The site on isocitrate lyase poses a mixed chemical problem: greasy methionine, leucine and proline side chains lie among charged groups and exposed backbone, so a binder has to cover the former without stranding the latter away from water. The binder here is a 63-residue helical minibinder.

Target sequence: MIGVGNGVRVYLACGVTDMRKGISGLAALAQDRLRQDPTSGALFAFRGRRGDRIKILTWDGQGFCLYYKVLETGRFPWPSPAEGVARLTAAQMAMLWEGIDWRRPSWSAPPSRVA

Starting binder: SERERQRREKRSQAQNVVITIIILQVEARAVAGNPKEHRETLRKLRAYEREFDRLHREYEALQ

Co-folded model of the target and the binder:
């Protein structure tokens, strides 16, 4: 199903992305920094400085879709030193997406109260 | 449960392999001008891609 020759392409933007960018800002990053066509149907993944936020941009044939996930605890592992792009399969991106959305909380986790 | 522990362990292993794959892709670009190093980096990359496929299948089997 996925992965037949022309399966979904996933491009991961290495390094930090400003998570305040919306669709047009991220599409510009895909074109300018990743050197990819933002309307190609590929998935473009971006992570913020704190590491707890990821945005995934894709064109579905009629418009841009933006998927945004914020972890309650933990960080998405991300290559930080290289300013470049990595290409992932859909399964690899899914594992990255799922595999780090839980960690046993350190202690910023959901304490039920405040002083 | 034991199944949930095994799933978390496979997930962590697969995640580490994906990170290694990303690093090797960046390295392959950096050594593209050196044919022997480029070939060796690509060989490593392919090996880790196969390892990811194995871990992913095992992870899915634990559902």
């Amino acid at each position: 199903m996925i992965g037949v020759g022309n399966g979904v392409r996933v491009y991961l933007a290495c390094g930090v992305t400003d998570m305040r960018k919306g669709i047009s800002g991220l599409a510009a990053l895909a074109q300018d920094r990743l050197r990819q066509d933002p309307t190609s149907g590929a998935l473009f993944a971006f992570r913020g400085r704190r590491g707890d936020r990821i945005k995934i941009l894709t064109w579905d044939g009629q418009g841009f879709c933006l998927y945004y996930k914020v972890l309650e605890t933990g960080r998405f592992p991300w290559p930080s030193p290289a300013e470049g792009v990595a290409r992932l399969t859909a399964a690899q991106m899914a594992m990255l997406w799922e595999g780090i959305d839980w960690r046993r909380p350190s202690w910023s986790a959901p304490p039920s109260r405040v002083a | 449960s034991e199944r949930e522990r095994q799933r978390r362990e496979k997930r962590s292993q697969a995640q580490n392999v994906v990170i290694t794959i990303i690093i090797l892709q960046v390295e392959a670009r950096a050594v593209a001008g050196n044919p022997k190093e480029h070939r060796e980096t690509l060989r490593k990359l392919r090996a880790y891609e196969r390892e990811f496929d194995r871990l992913h299948r095992e992870y899915e089997a634990l559902q």

All structures and effects are computed rather than measured, by comparing predicted interfaces. Each candidate is judged against the parent sequence, the best design up to that point.

Candidate 1 combines Q25V and F52L. Binder Q25, on the first helix, touches target A86 and hydrogen-bonds to the R87 backbone; F52, on the second, rests against target A91, Q92 and M95. By the model's reckoning, this variant is a weaker binder than the parent sequence. No reliable pose emerges, and the two effects cannot be separated.

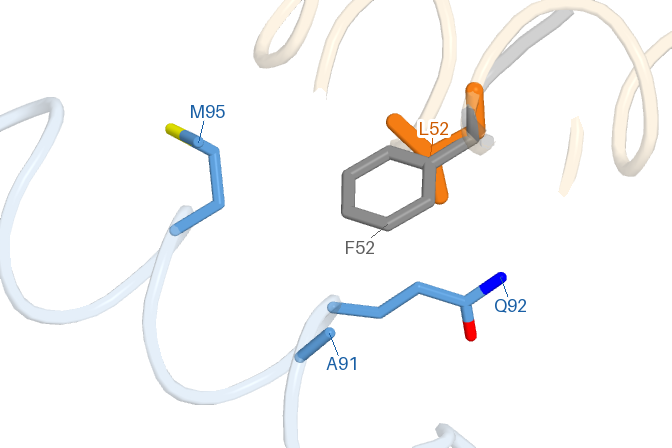
F52L overlaid on the parent pose near A91, Q92 and M95, with the old side chain gray, the new one orange and target residues blue. In every panel, a dashed line is a polar contact in that particular model; the description keeps to bonds found in a majority of the models.

Candidate 2 makes F52I alone, removing the ring from that same target helix. I'd call F52I a predicted loser for binding. The model cannot place the binder with confidence; a short, branched side chain probably covers the patch less well than a ring.

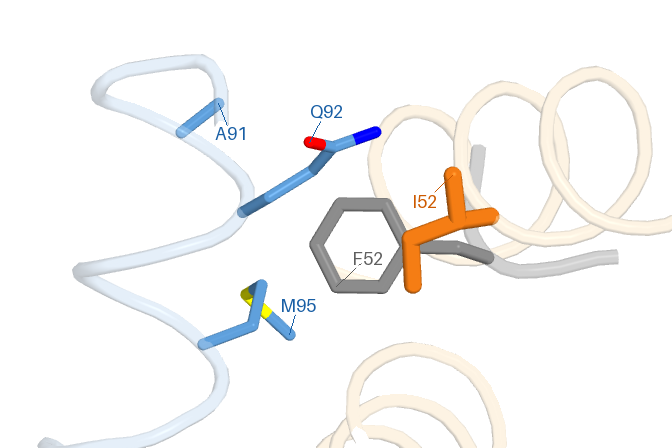
F52I beside target A91, Q92 and M95.

Candidate 3 pairs Q15I with I22Q. Binder Q15 touches target G99, and I22 sits among target P79, A86 and L88. With both replacements, the modelled complex seems more loosely bound. Its geometry is uncertain. An amide in a nonpolar pocket is plausibly costly, though Q15I may also contribute.

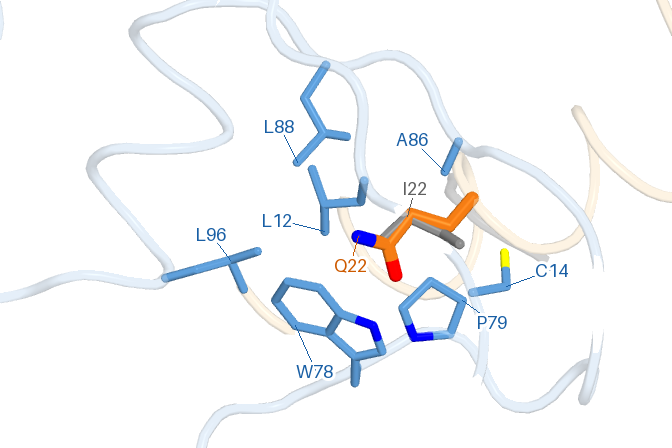
I22Q among target residues including P79, A86, L88 and L96.

Candidate 4 carries R11F and Q25S. Binder R11 lies against target M95 and G99, while Q25 bonds to the target's R87 backbone. With these in place, predicted binding falls. There is no dependable pose to inspect, but serine may be too short for that bond, and phenylalanine lacks arginine's polar tip.

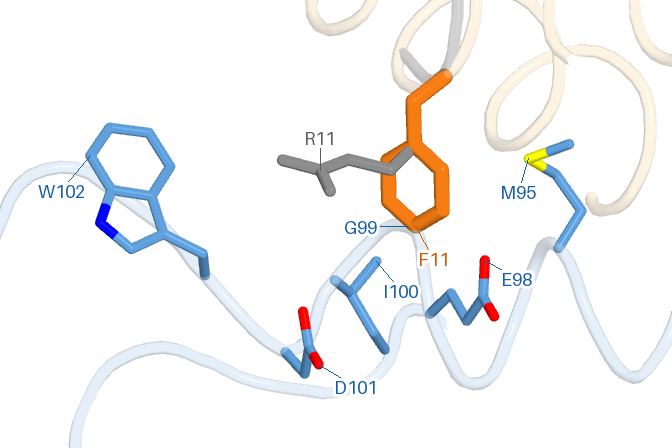
R11F overlaid on the parent pose near target M95, E98, G99 and W102.

Candidate 5 is I21N, at a binder residue that only grazes target Q92. Swapping in I21N is expected to give a weaker binder. The pose is unresolved, and so slight an original contact does not explain the loss.

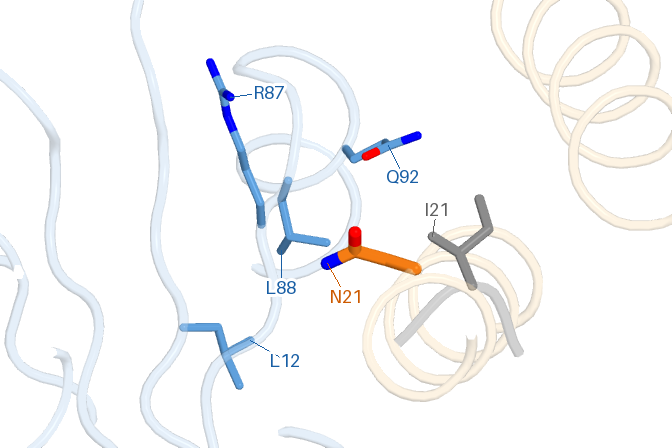
I21N overlaid on the parent pose near target R87, L88 and Q92.

Candidate 6 joins Q25W to F52L, altering the residues that meet the target's R87 backbone and its helix around Q92. In this model, the pair appears to leave the binder worse at binding. No trustworthy placement results; losing the amide, the phenyl ring or both could be responsible.

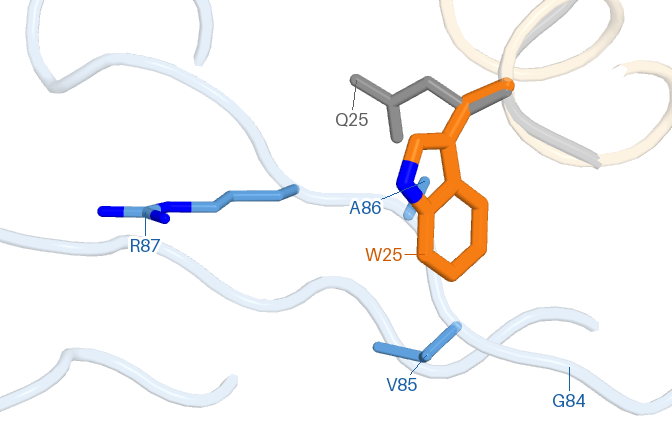
Q25W overlaid on the parent pose near target V85, A86 and R87.

Candidate 7 is I19R, replacing an isoleucine that leans on target P77. By the model's reckoning, the I19R variant is a far stronger binder, and it becomes the parent sequence. R19 only brushes target P77 and L96, but binder R11 gains target E98 and V18 gains target L96, while Q25 leaves A86. The arginine's own contacts explain little; it may favor a better seating of the helix.

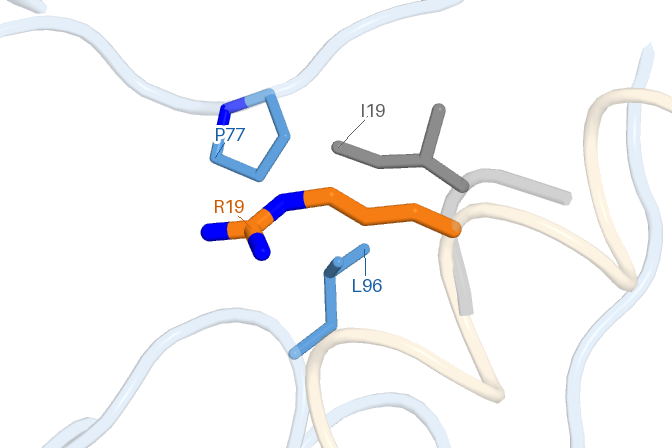
I19R beside target P77 and L96.

Candidate 8 combines A14L and R29Q. Binder A14 touches target M95, and R29 hydrogen-bonds to the target's V85 backbone. I'd call the pair a predicted winner, and both carry forward. L14 keeps the M95 contact, binder R11 loses its own, and Q29 merely skims V85. Fuller coverage of methionine by leucine is plausible, but neither replacement is tested alone.

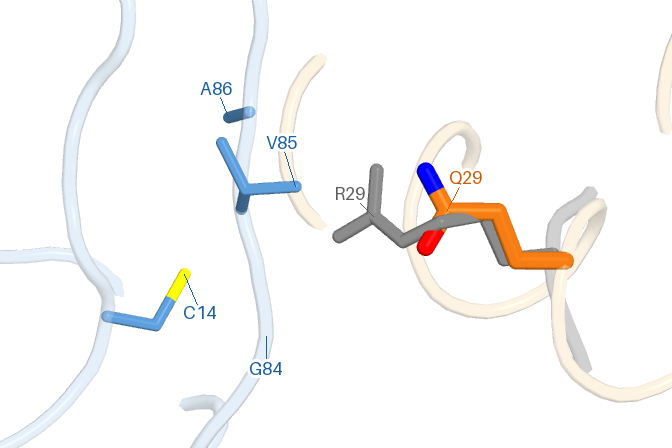
R29Q beside target G84, V85 and A86.

Candidate 9 is Q25D, at the glutamine bonded to the target's R87 backbone. With Q25D, the modelled complex seems about as tightly bound, so the parent sequence stays. D25 retains a backbone bond and adds packing and a salt bridge with R87. The cost of stripping water from the charges may cancel their attraction.

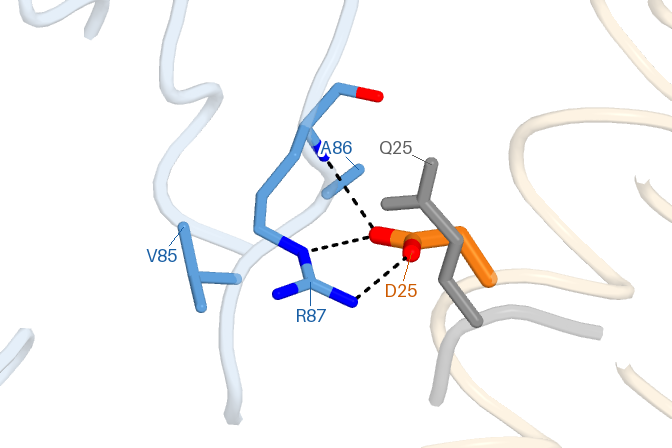
Q25D beside target V85, A86 and R87.

Candidate 10 is Y59W. The binder's tyrosine contacts target M95 and hydrogen-bonds to E98. With Y59W in place, computed binding stays about level, and it is not kept. W59 holds M95 without the hydrogen bond, suggesting that packing matters more here.

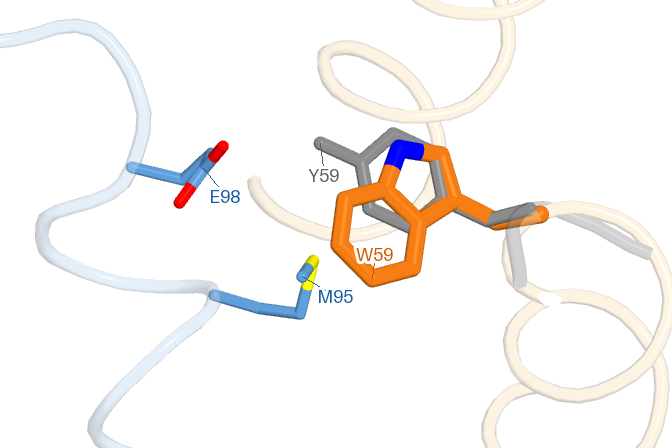
Y59W beside target M95 and E98.

Candidate 11 pairs L14V with F52M. Both old residues touch target M95, and F52 also meets A91 and Q92. Swapping these in is predicted to leave a far weaker binder. V14 still reaches M95, but M52 keeps only Q92, and binder V18 loses target L88. Reduced bulk at either position may loosen the fit.

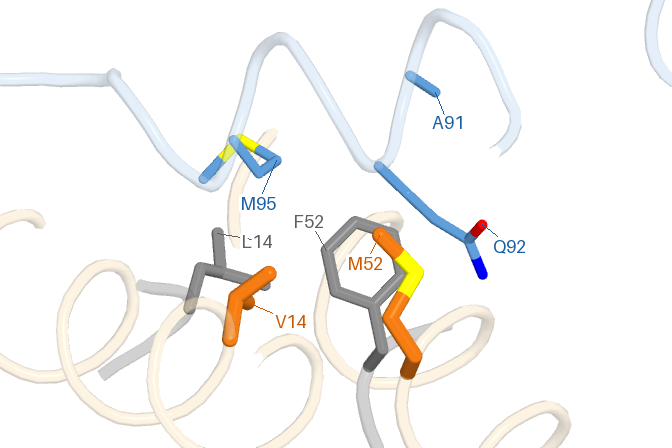
F52M and L14V around target A91, Q92 and M95.

Candidate 12 is Q29M, where glutamine lightly touches target V85. In this model, Q29M appears to leave the binder much worse at binding. M29 finds no lasting contact. The small contact change hardly explains the drop, though a polar group may suit this exposed strand backbone.

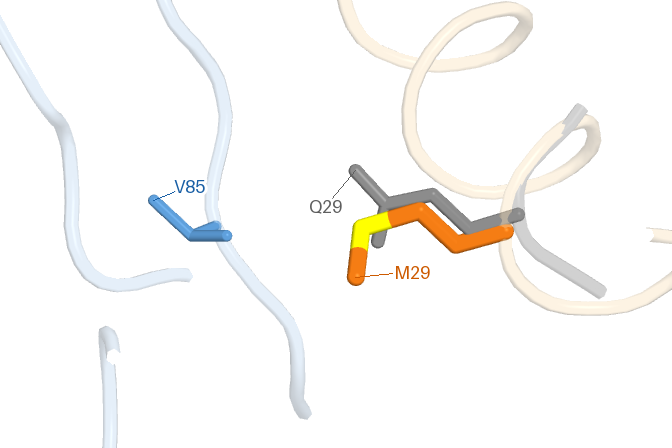
Q29M beside target V85.

Candidate 13 is E49I, at a second-helix glutamate in marginal contact with target Q92. By the model's reckoning, the E49I variant is a much weaker binder. It has no well-defined pose, and the contacts leave the reason open.

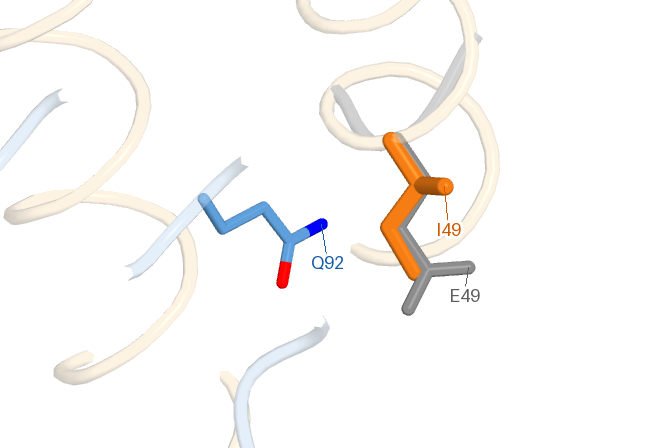
E49I overlaid on the parent pose near target Q92.

Candidate 14 combines the reversion R19I with H56Y. Binder R19 grazes target P77, and H56 touches target M95. I'd call this a heavy loser for predicted binding. The pose shifts: Y56 stays on M95, but I19 settles against target I54, Y67 and F76, while binder I22 and V26 lose target P79 and P81. As candidate 7 also suggests, isoleucine here may favor a poorer seating, despite its new contacts.

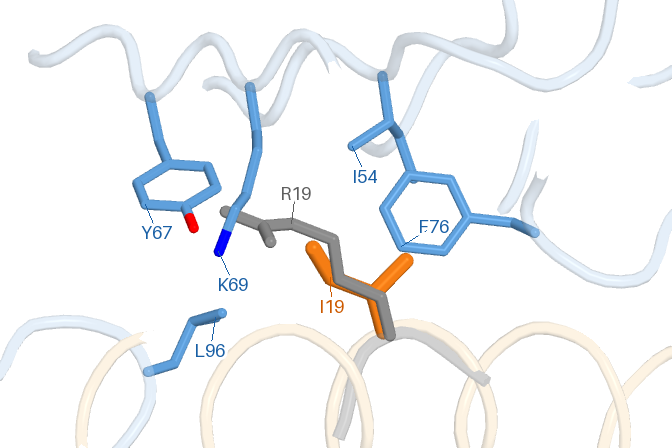
R19I near target I54, Y67 and F76, with the old binder overlaid on the new pose.

Candidate 15 carries I23D and F52Y. Binder I23 scarcely reaches target S80 and P81; F52 covers target A91, Q92 and M95. With this pair, the modelled complex seems more tightly bound, and both enter the parent sequence. D23 touches and hydrogen-bonds to target W107, while Y52 contacts only Q92. Binder R19 and R11 gain bonds to the target backbone at S106 and E98. This polar network may account for the gain.

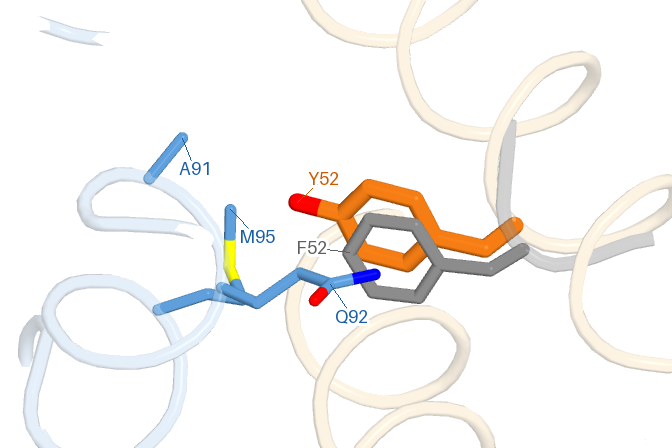
F52Y beside target A91, Q92 and M95.

Candidate 16 is Y52T, removing the ring that rests on target Q92. With Y52T in place, predicted binding falls sharply. T52 hardly reaches Q92, and binder R19 lets go of target S106. As with F52I, a ring seems to support the interface better than a short, branched side chain.

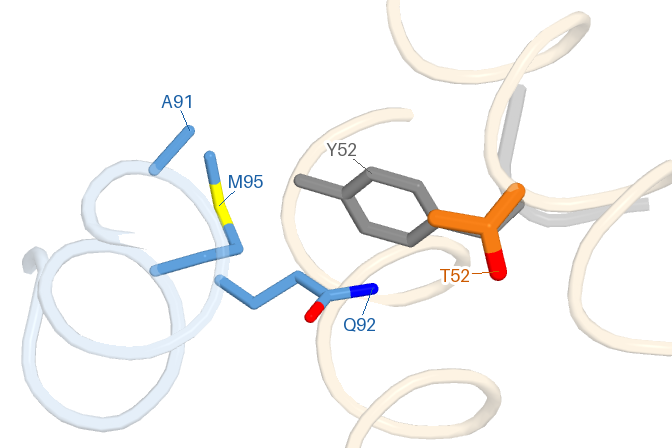
Y52T beside target A91, Q92 and M95.

Candidate 17 pairs R11K with D23V, at residues hydrogen-bonded to the target's E98 backbone and W107, respectively. Swapping in both is expected to leave a far weaker binder. K11 touches E98 without the bond, V23 has no stable partner, and binder R19 loses its S106 bond and its packing against target S106 and W107. Keeping the positive charge at 11 apparently cannot preserve the network, though either replacement could dominate.

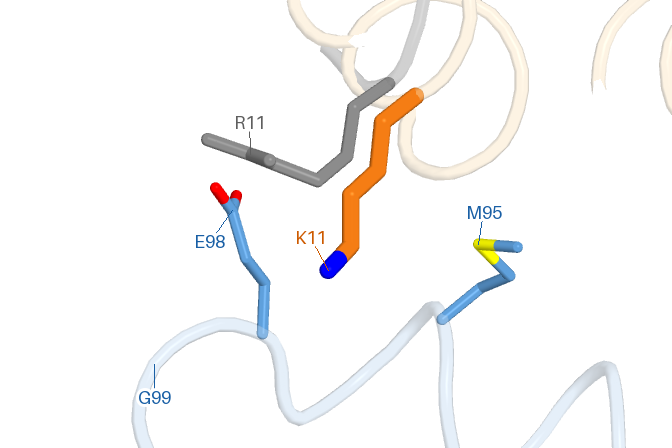
R11K beside target M95, E98 and G99.

Candidate 18 combines R11H and Q29M. In this parent sequence, R11 and Q29 bond to the target backbone at E98 and V85. In the model, the pair appears to leave the binder worse at binding. H11 keeps the E98 bond and adds target M95, but M29 disengages and binder R19 loses its bond to target S106. Candidate 12 makes Q29M the likelier cause.

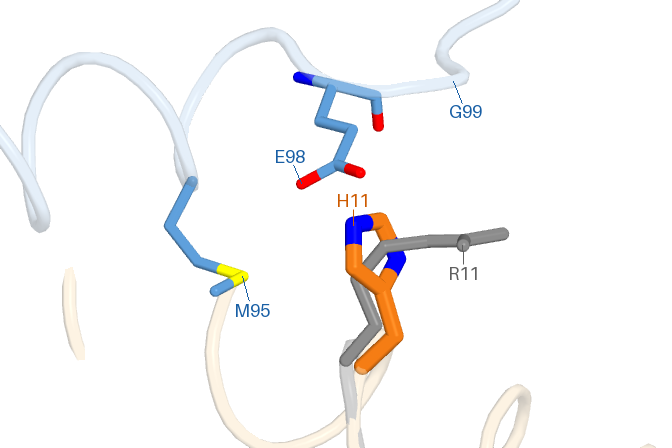
R11H beside target M95, E98 and G99.

Candidate 19 is D23Q, changing only the aspartate bonded to target W107. By the model's reckoning, the D23Q variant is a far weaker binder. Q23 makes no persistent contact, and the bonds from binder R11 and R19 to target E98 and S106 disappear. The short carboxylate probably helps organize the wider network in a way that a longer, neutral amide cannot.

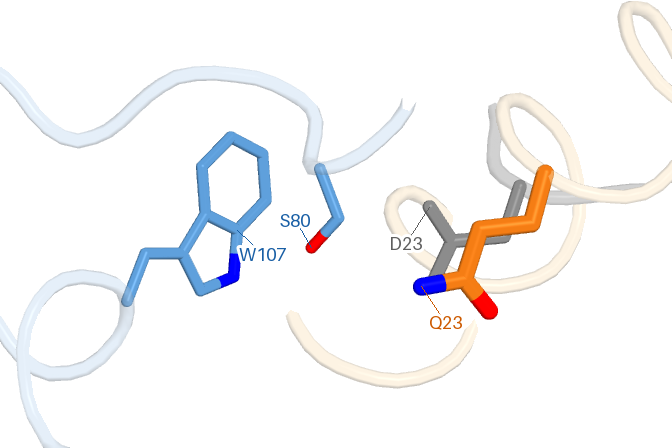
D23Q beside target S80 and W107.

The best design overall is candidate 15, which carries A14L, I19R, I23D, R29Q and F52Y. Its interface is confidently modelled, and its predicted binding is far better than that of the start.

Final binder: SERERQRREKRSQLQNVVRTIIDLQVEAQAVAGNPKEHRETLRKLRAYEREYDRLHREYEALQ

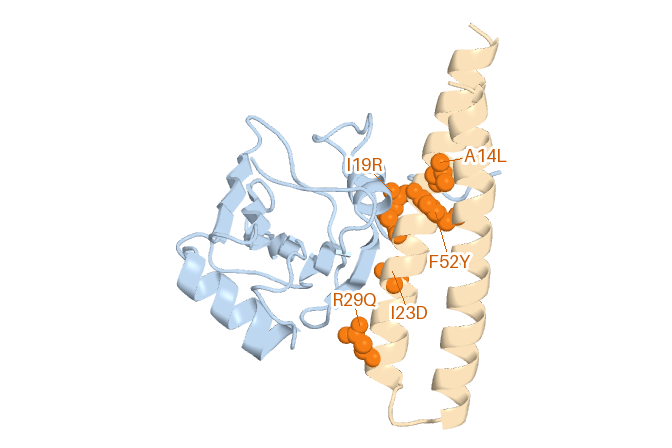
The final complex, with the target pale blue, the binder pale orange and side chains that differ from the start as orange spheres.

The predictions favor a first helix with a nonpolar core: binder L14 on target M95, V18 on Q92 and L96, I22 among P79, A86, L88 and W107, and V26 on P81. Around it they favor polar side chains, many reaching the target's backbone. The evidence is clearest for arginine at 19 and aspartate at 23, which engage the target loop at S106 and W107, and for a hydrogen-bonding residue at 29 beside target V85. Binder R11, Q15 and Q25 add further backbone bonds.

On the second helix, the predictions favor an aromatic ring at 52 against target Q92, and either tyrosine or tryptophan at 59 against target M95. They argue against shrinking residue 52, putting the nonpolar side chains tried here at 19, 29 or 49, replacing I21 with asparagine, or exchanging D23 for glutamine. An added salt bridge at 25 brings no clear predicted benefit.